Nanobody edits against a phage ABA sandwich domain protein

The target is a phage ABA sandwich domain-containing protein from Paenibacillus, or possibly one domain of it. The site is a set of strands and adjoining loops that mix aromatic and polar side chains. Every structure and outcome described here is a prediction, and none rests on a binding measurement.

Target sequence: MRAKKMTDQYLTSKLADLMGFEYFEQKAPPHNFVIKREDGSSDWFIPCSEYNHVKESEDKALDVDQIGYLAHLTYATGHSYHEGLTYDTAEAMLRATPRQRAEAAYMTLKGAQS

Starting nanobody: QVQLVESGGGLVQPGGSLRLSCAASGFTFSGAIMSWVRQAPGEGFEWVSSIGPGGETYDGDSAKGRFTTSRDDAKNTLYLQMSNLQPEDTGVYYCATSEDRGRGSPSFSWGQGTQVTVSS

The predicted pose of the binder on its target:
Amino acid sequence: MRAKKMTDQYLTSKLADLMGFEYFEQKAPPHNFVIKREDGSSDWFIPCSEYNHVKESEDKALDVDQIGYLAHLTYATGHSYHEGLTYDTAEAMLRATPRQRAEAAYMTLKGAQS
Amino acid sequence: QVQLVESGGGLVQPGGSLRLSCAASGFTFSGAIMSWVRQAPGEGFEWVSSIGPGGETYDGDSAKGRFTTSRDDAKNTLYLQMSNLQPEDTGVYYCATSEDRGRGSPSFSWGQGTQVTVSS
């Protein structure tokens, strides 16, 4: 399933799985995912809306497959994989939303499992 | 500083009941959202229920019709009354709280958990 068609909740759960997080979804206000850290602390995980939350997943995706992540991010911003790096695609990547970055991170990390 | 201590777990037969308690300190209990979360052996965490400062309860699918969440703000204590327990309810039950100080940096704390075992 392509990440663009996922709901925020579904994408968040799949990304948490790929990150190896222990987590649950609190279906009470506020409706958010909670991840449990190895040190016993917990954080909200809202990668589709919060830049500082998705950055952890973006960094892991870049470490795993830099070229793949940039291609997926270009695609997430509405460009084709074949456009390559241009001023237009670079600007699109720099302006990418948390949701678009989460999509790219998911596709990159999912692809790396093979 | 936040401390959450769960108790009341134990061994029970299928169809049985248990009442879990969570003693809370180190925060303003009456203003907090309190939650029960569980983890079965070898599985991830599952949200069981929450209760807000006004007493409104929110139940996860596993809790509906069988578990009742309540709070006593005078005693800083959260409760979970479980009934008609089944083997799939076996796990460690955690009391949890969150303080939402705005977007991006909420605090979320857990206790050490209490073991519930339902065996036939």

Initially, binder framework residues V37, F45, W47 and W110 surround target F24. Binder S35 hydrogen-bonds to target Q26, Y58 rests on target loop residues A28 and P29, and P106 and F108 meet target W44. Each trial modifies the parent, the best design so far.

Problem 1. What follows from I33Q and S35L in CDR1, G52L in CDR2 and G104S in CDR3?

Solution. The modelled interface improves, and this variant becomes the parent. Where isoleucine only grazed the target, Q33 hydrogen-bonds to target Q26 and the P29 backbone. L35 trades serine's hydrogen bond for packing against target F24 and Q26, while binder S50 gains a bond to Q26. L52 and S104 make little or no contact, so the CDR1 pair seems the likelier cause.

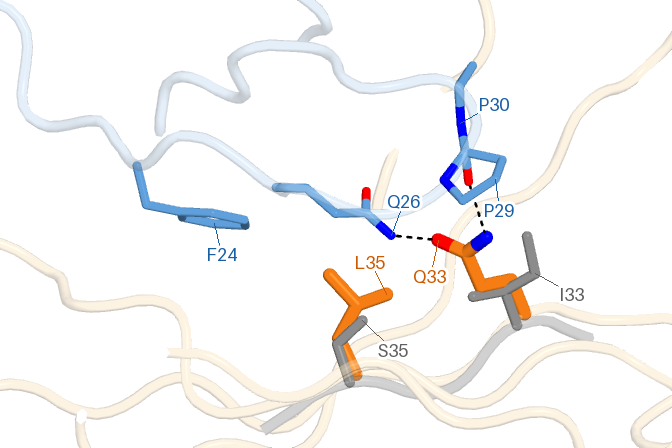
I33Q and S35L beside target F24, Q26, P29 and P30, with old side chains gray, new ones orange and target residues blue. Throughout, dashed lines are the polar contacts of just the one model drawn; the text follows the consensus of the predictions, so the two can differ.

Problem 2. How do Q33Y, L35G and the CDR2 edit Y58V fare?

Solution. The modelled interface deteriorates sharply, and the parent stays. The variant cannot be placed reliably, so its contacts are unknown. Removing glutamine's hydrogen-bonding amide, leucine's cover over target F24 and tyrosine's ring against target P29 could each contribute.

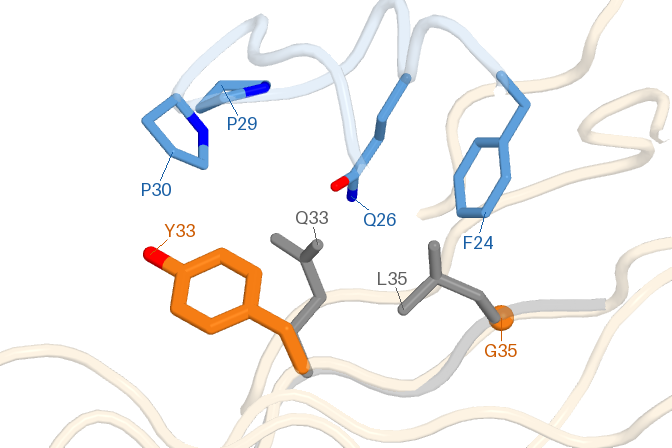
Q33Y and L35G laid onto the parent's pose, with target F24, Q26, P29 and P30.

Problem 3. What happens with Q33T, L35S, L52Y and, in CDR3, P106A?

Solution. The edits are dropped because the modelled interface deteriorates. The shorter T33 loses both hydrogen bonds, S35 leaves target F24, and A106 gives up proline's contact with target W44. Y52 bonds to the target's P29 backbone, apparently too little compensation.

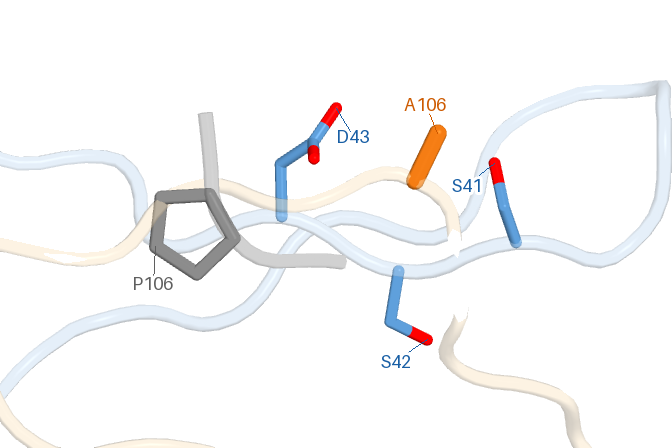
P106A near target S41, S42 and D43, with the parent laid onto the new pose.

Problem 4. What comes of combining Y58I with the CDR3 edits S98W and F108Q?

Solution. A large deterioration follows, with no dependable pose. In the parent, F108 lies against target V34, S42 and W44, a partly hydrophobic patch that glutamine may cover poorly. Tryptophan could also crowd position 98, and I58 has no ring to offer the target loop.

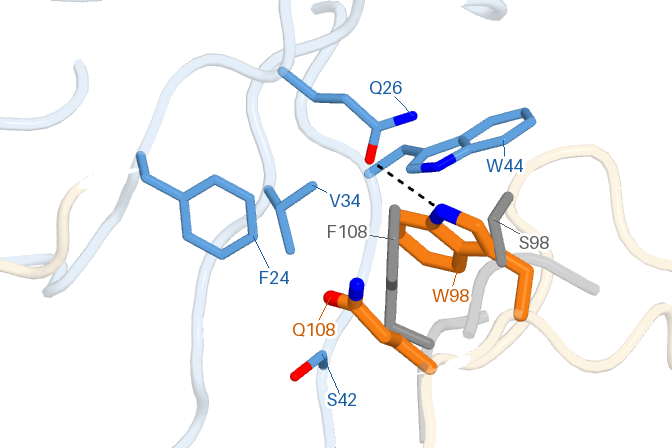
F108Q and S98W with target F24, Q26, V34, S42 and W44.

Problem 5. How does the parent respond to T57V in CDR2 together with S98Q?

Solution. Its modelled interface improves, and both edits are kept. Serine 98 only brushed target W44, whereas the longer glutamine reaches target Q26 with a hydrogen bond. V57 makes no lasting contact, which suggests Q98 matters more. Among other shifts, binder Q39 gains a bond to target E22 and binder S50 loses its bond to Q26.

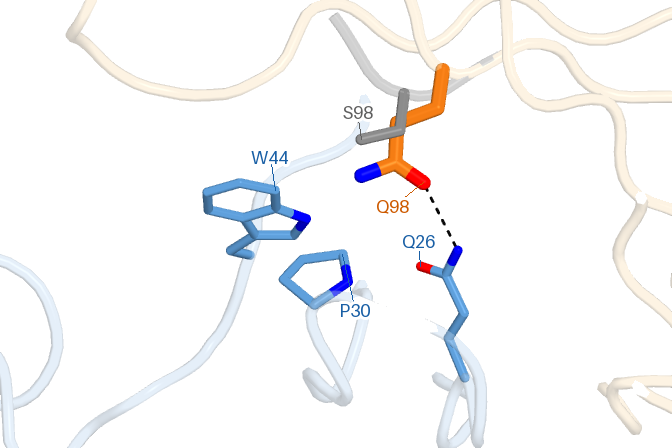
S98Q with target Q26, P30 and W44.

Problem 6. What is the effect of G54N in CDR2 with D100Q and P106A in CDR3?

Solution. The modelled interface improves greatly, giving a new parent. Neutral Q100 lies against target W44, where aspartate had no stable contact. A106 keeps the W44 packing and makes a backbone hydrogen bond to target D43, plausibly because alanine has the backbone NH that proline lacks. Binder Q98 adds a bond to W44, S50 regains target Q26, and S104 meets target E50, while N54 has no steady partner. P106A also appeared in trial 3 without that backbone bond, so its value may depend on its neighbors.

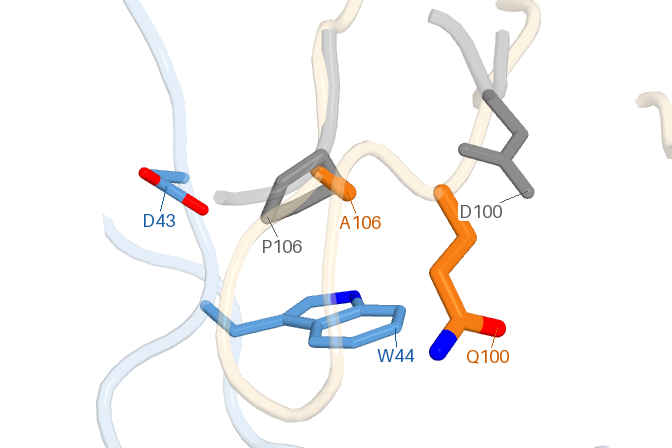
P106A and D100Q with target D43 and W44.

Problem 7. Where do L35V, Q100Y and R101G lead?

Solution. They lead to a much poorer modelled interface and are discarded. The shorter V35 still reaches target F24 but not Q26. Y100 loses the packing on target W44, which G101 only skims, and binder A106 loses its bond to target D43. Both CDR1 and CDR3 seem to fit less closely.

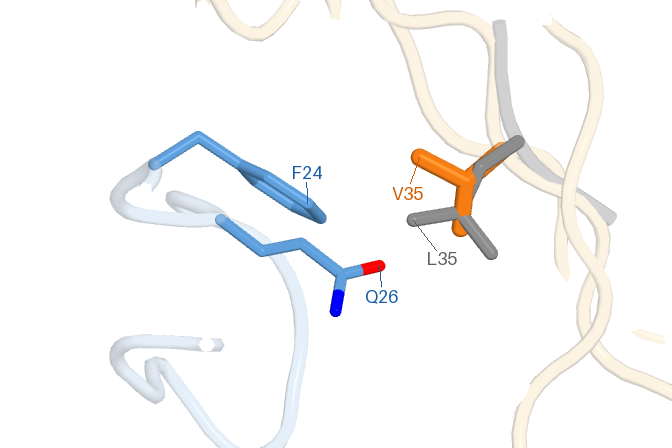
L35V with target F24 and Q26.

Problem 8. What do L35H, A106K and F108L do together?

Solution. The modelled interface deteriorates markedly. H35 touches target Q26 but gives up F24. K106 loses its hold on target D43 and W44, and L108 merely grazes target S42, which suggests that hydrophobicity alone cannot replace a broad aromatic ring. Binder Q100 also comes away from W44.

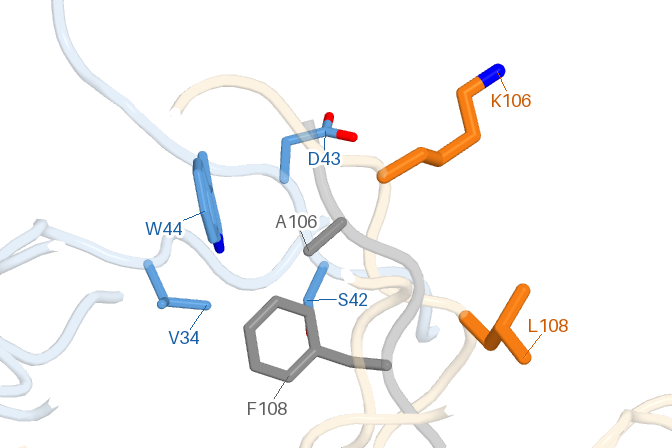
F108L and A106K with target V34, S42, D43 and W44.

Problem 9. How does a variant carrying Y58F, S104R and F108K compare?

Solution. It fares far worse than the parent, and its placement is uncertain. Lysine puts a charge where phenylalanine covered target V34 and W44. Arginine may be too large where S104 met target E50 and made a backbone bond to target H53. The effect of removing Y58's hydroxyl cannot be separated out.

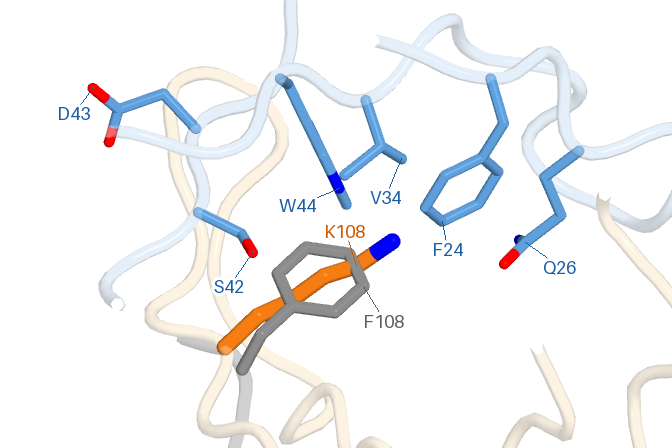
F108K with target V34, S42, D43, W44 and nearby residues.

Problem 10. What results from two phenylalanines, L35F and A106F?

Solution. The modelled interface deteriorates severely, leaving no trustworthy pose. L35 already fits against target F24 and Q26, and A106 against target W44, so either position may lack room for a ring.

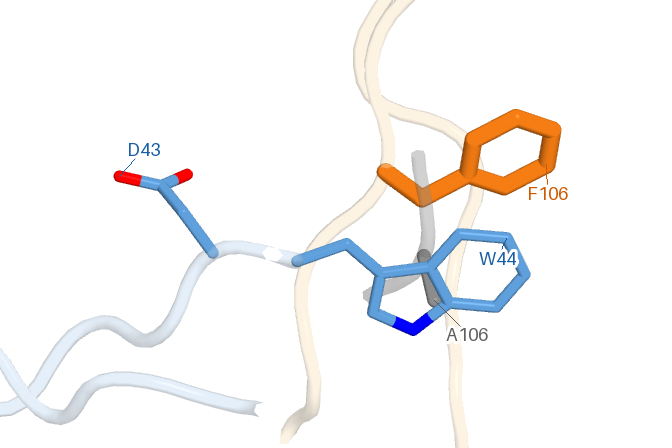
A106F with target D43 and W44.

Problem 11. What about Q33T, Q98E, Q100I and R101L?

Solution. The modelled interface holds about level, and the parent is retained. E98 preserves the hydrogen bonds to target Q26 and W44, I100 still lies on W44, and position 101 remains without a steady partner. T33 loses glutamine's bonds, while binder S105 gains one to target D43. The bonds from position 33 thus appear dispensable here, or their loss is offset.

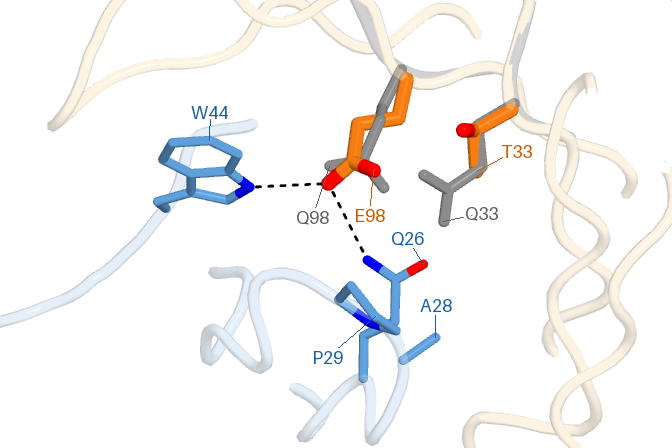
Q98E and Q33T with target Q26, A28, P29 and W44.

Problem 12. How do L35V, Q98Y and the CDR2 edit S50D turn out?

Solution. Together they make the modelled interface deteriorate steeply. V35 scarcely reaches target F24, D50 exchanges a bond to target Q26 for contact with A28, and Y98 leans on target W44 without either of glutamine's hydrogen bonds. Depriving Q26 of partners is a plausible cause.

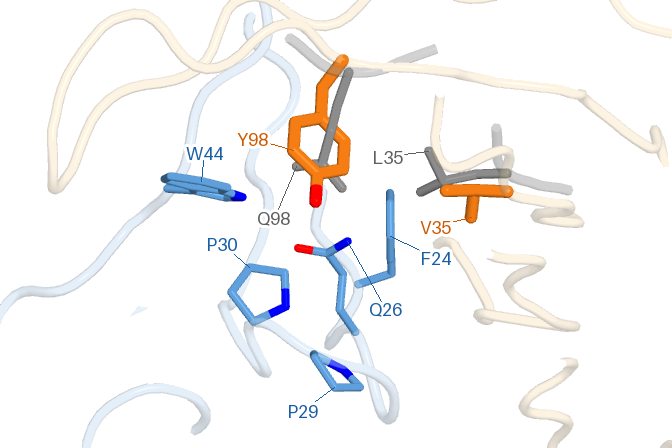
Q98Y and L35V with target F24, Q26, P29, P30 and W44.

Problem 13. What do the CDR3 edits R101L and G102S bring?

Solution. The outcome is essentially unchanged, so neither is carried forward. Neither arginine nor leucine at 101 engages the target, and S102 skims target W44 as glycine did. Binder S105 bonds to target D43 without evident benefit.

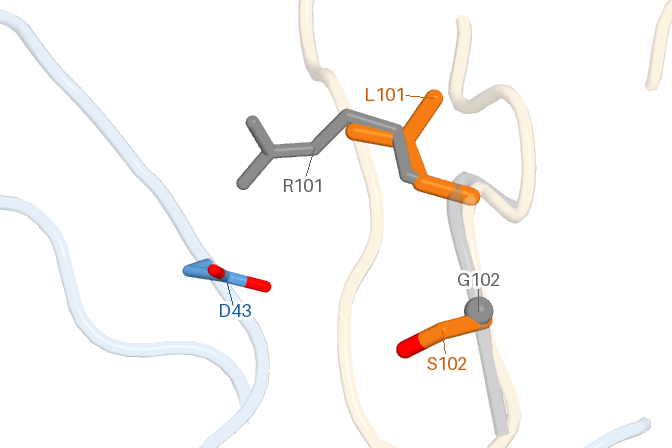
G102S and R101L with target D43.

Problem 14. What if G102S is paired with T28D in CDR1?

Solution. The modelled interface neither improves nor deteriorates appreciably, and the parent stands. Binder position 28 has no stable contact before or after, which may explain why a charge is tolerated. S102 and S105 behave as in trial 13.

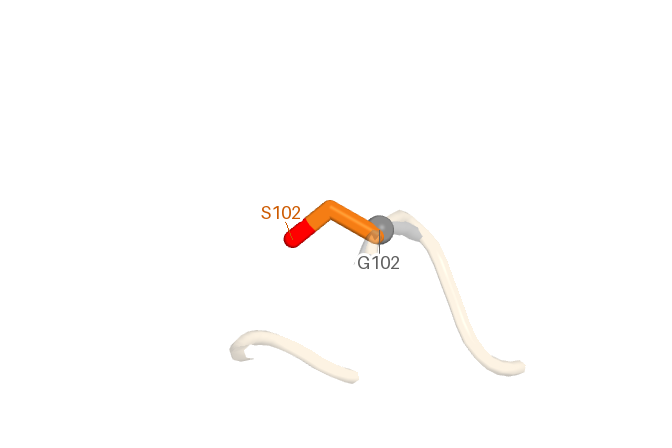
G102S, with no target residue near enough to draw.

Problem 15. What is the result of S50D, L52I, Y58F and R103Y?

Solution. The modelled interface deteriorates greatly, though the contacts explain this poorly. D50 still bonds to target Q26, F58 keeps the packing on target A28 and P29, and positions 52 and 103 are marginal before and after. Binder Q98 does lose its bond to target W44, and partly burying aspartate's charge may be costly.

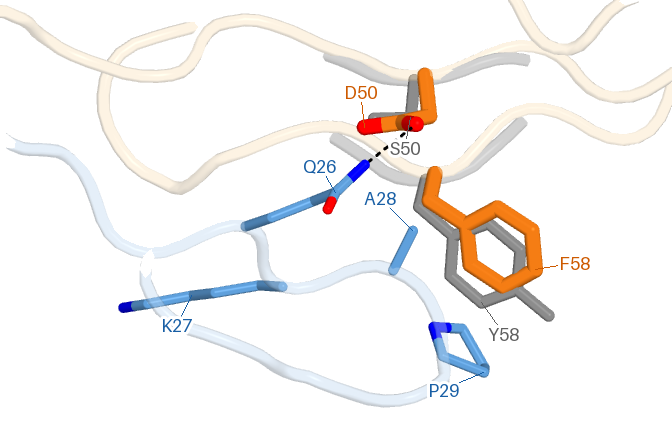
Y58F and S50D with target Q26, K27, A28 and P29.

Problem 16. How does the design fare with L35R, R103F, S104K and S105L?

Solution. Deterioration is again large, and no reliable pose emerges. Arginine brings length and charge to leucine's place against target F24, probably a poor match. The CDR3 edits may also disturb S104's contacts with target E50 and H53.

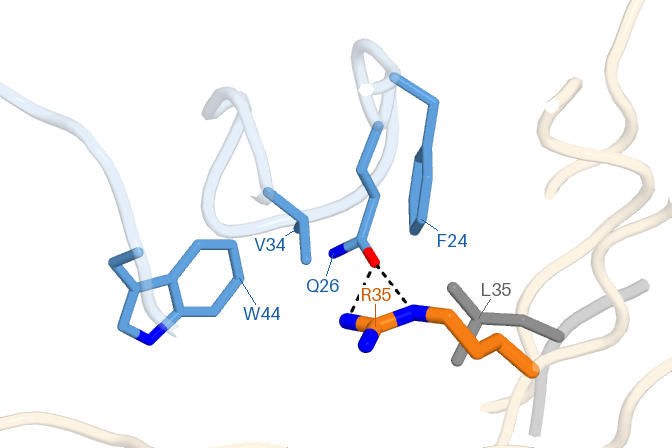
L35R with target F24, Q26, V34 and W44.

The best design is that of trial 6, whose modelled interface is confidently placed and far better than the starting one. It carries I33Q, S35L, G52L and G104S from trial 1, T57V and S98Q from trial 5, and its own G54N, D100Q and P106A.

Final nanobody: QVQLVESGGGLVQPGGSLRLSCAASGFTFSGAQMLWVRQAPGEGFEWVSSILPNGEVYDGDSAKGRFTTSRDDAKNTLYLQMSNLQPEDTGVYYCATQEQRGRSSASFSWGQGTQVTVSS

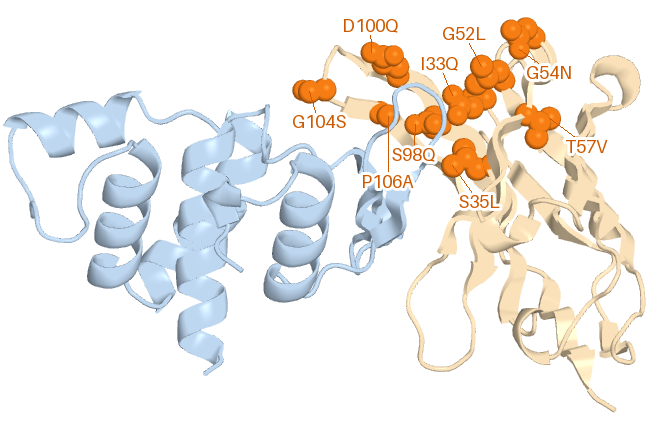
The final complex, with the target pale blue, the binder pale orange and side chains that differ from the start as orange spheres.

The predictions favor a binder that covers target F24 and W44 while supplying hydrogen bonds to target Q26. Because edits always came in groups, preferences at single positions are inferences. Around F24, the favored arrangement is binder L35 with framework V37, F45, W47 and W110. Around Q26, it is a small neutral S50 and glutamine or glutamate at 98, which also reaches W44, while Q33 adds bonds but seems replaceable. Binder Y58 lays a ring on the target's A28 and P29. Around W44, the predictions favor aromatic F108, glutamine or isoleucine at 100, and a small A106 whose backbone can bond to target D43, with S104 beside target E50.

On the binder, the predictions argue against replacing L35 or F108, since every trial that did so deteriorated. They also disfavor aspartate at 50, long positive side chains at 104 or 106, and aromatic rings at 98, 100 or 106. Positions 28, 101 and 102 accept some substitutions, but with no predicted gain.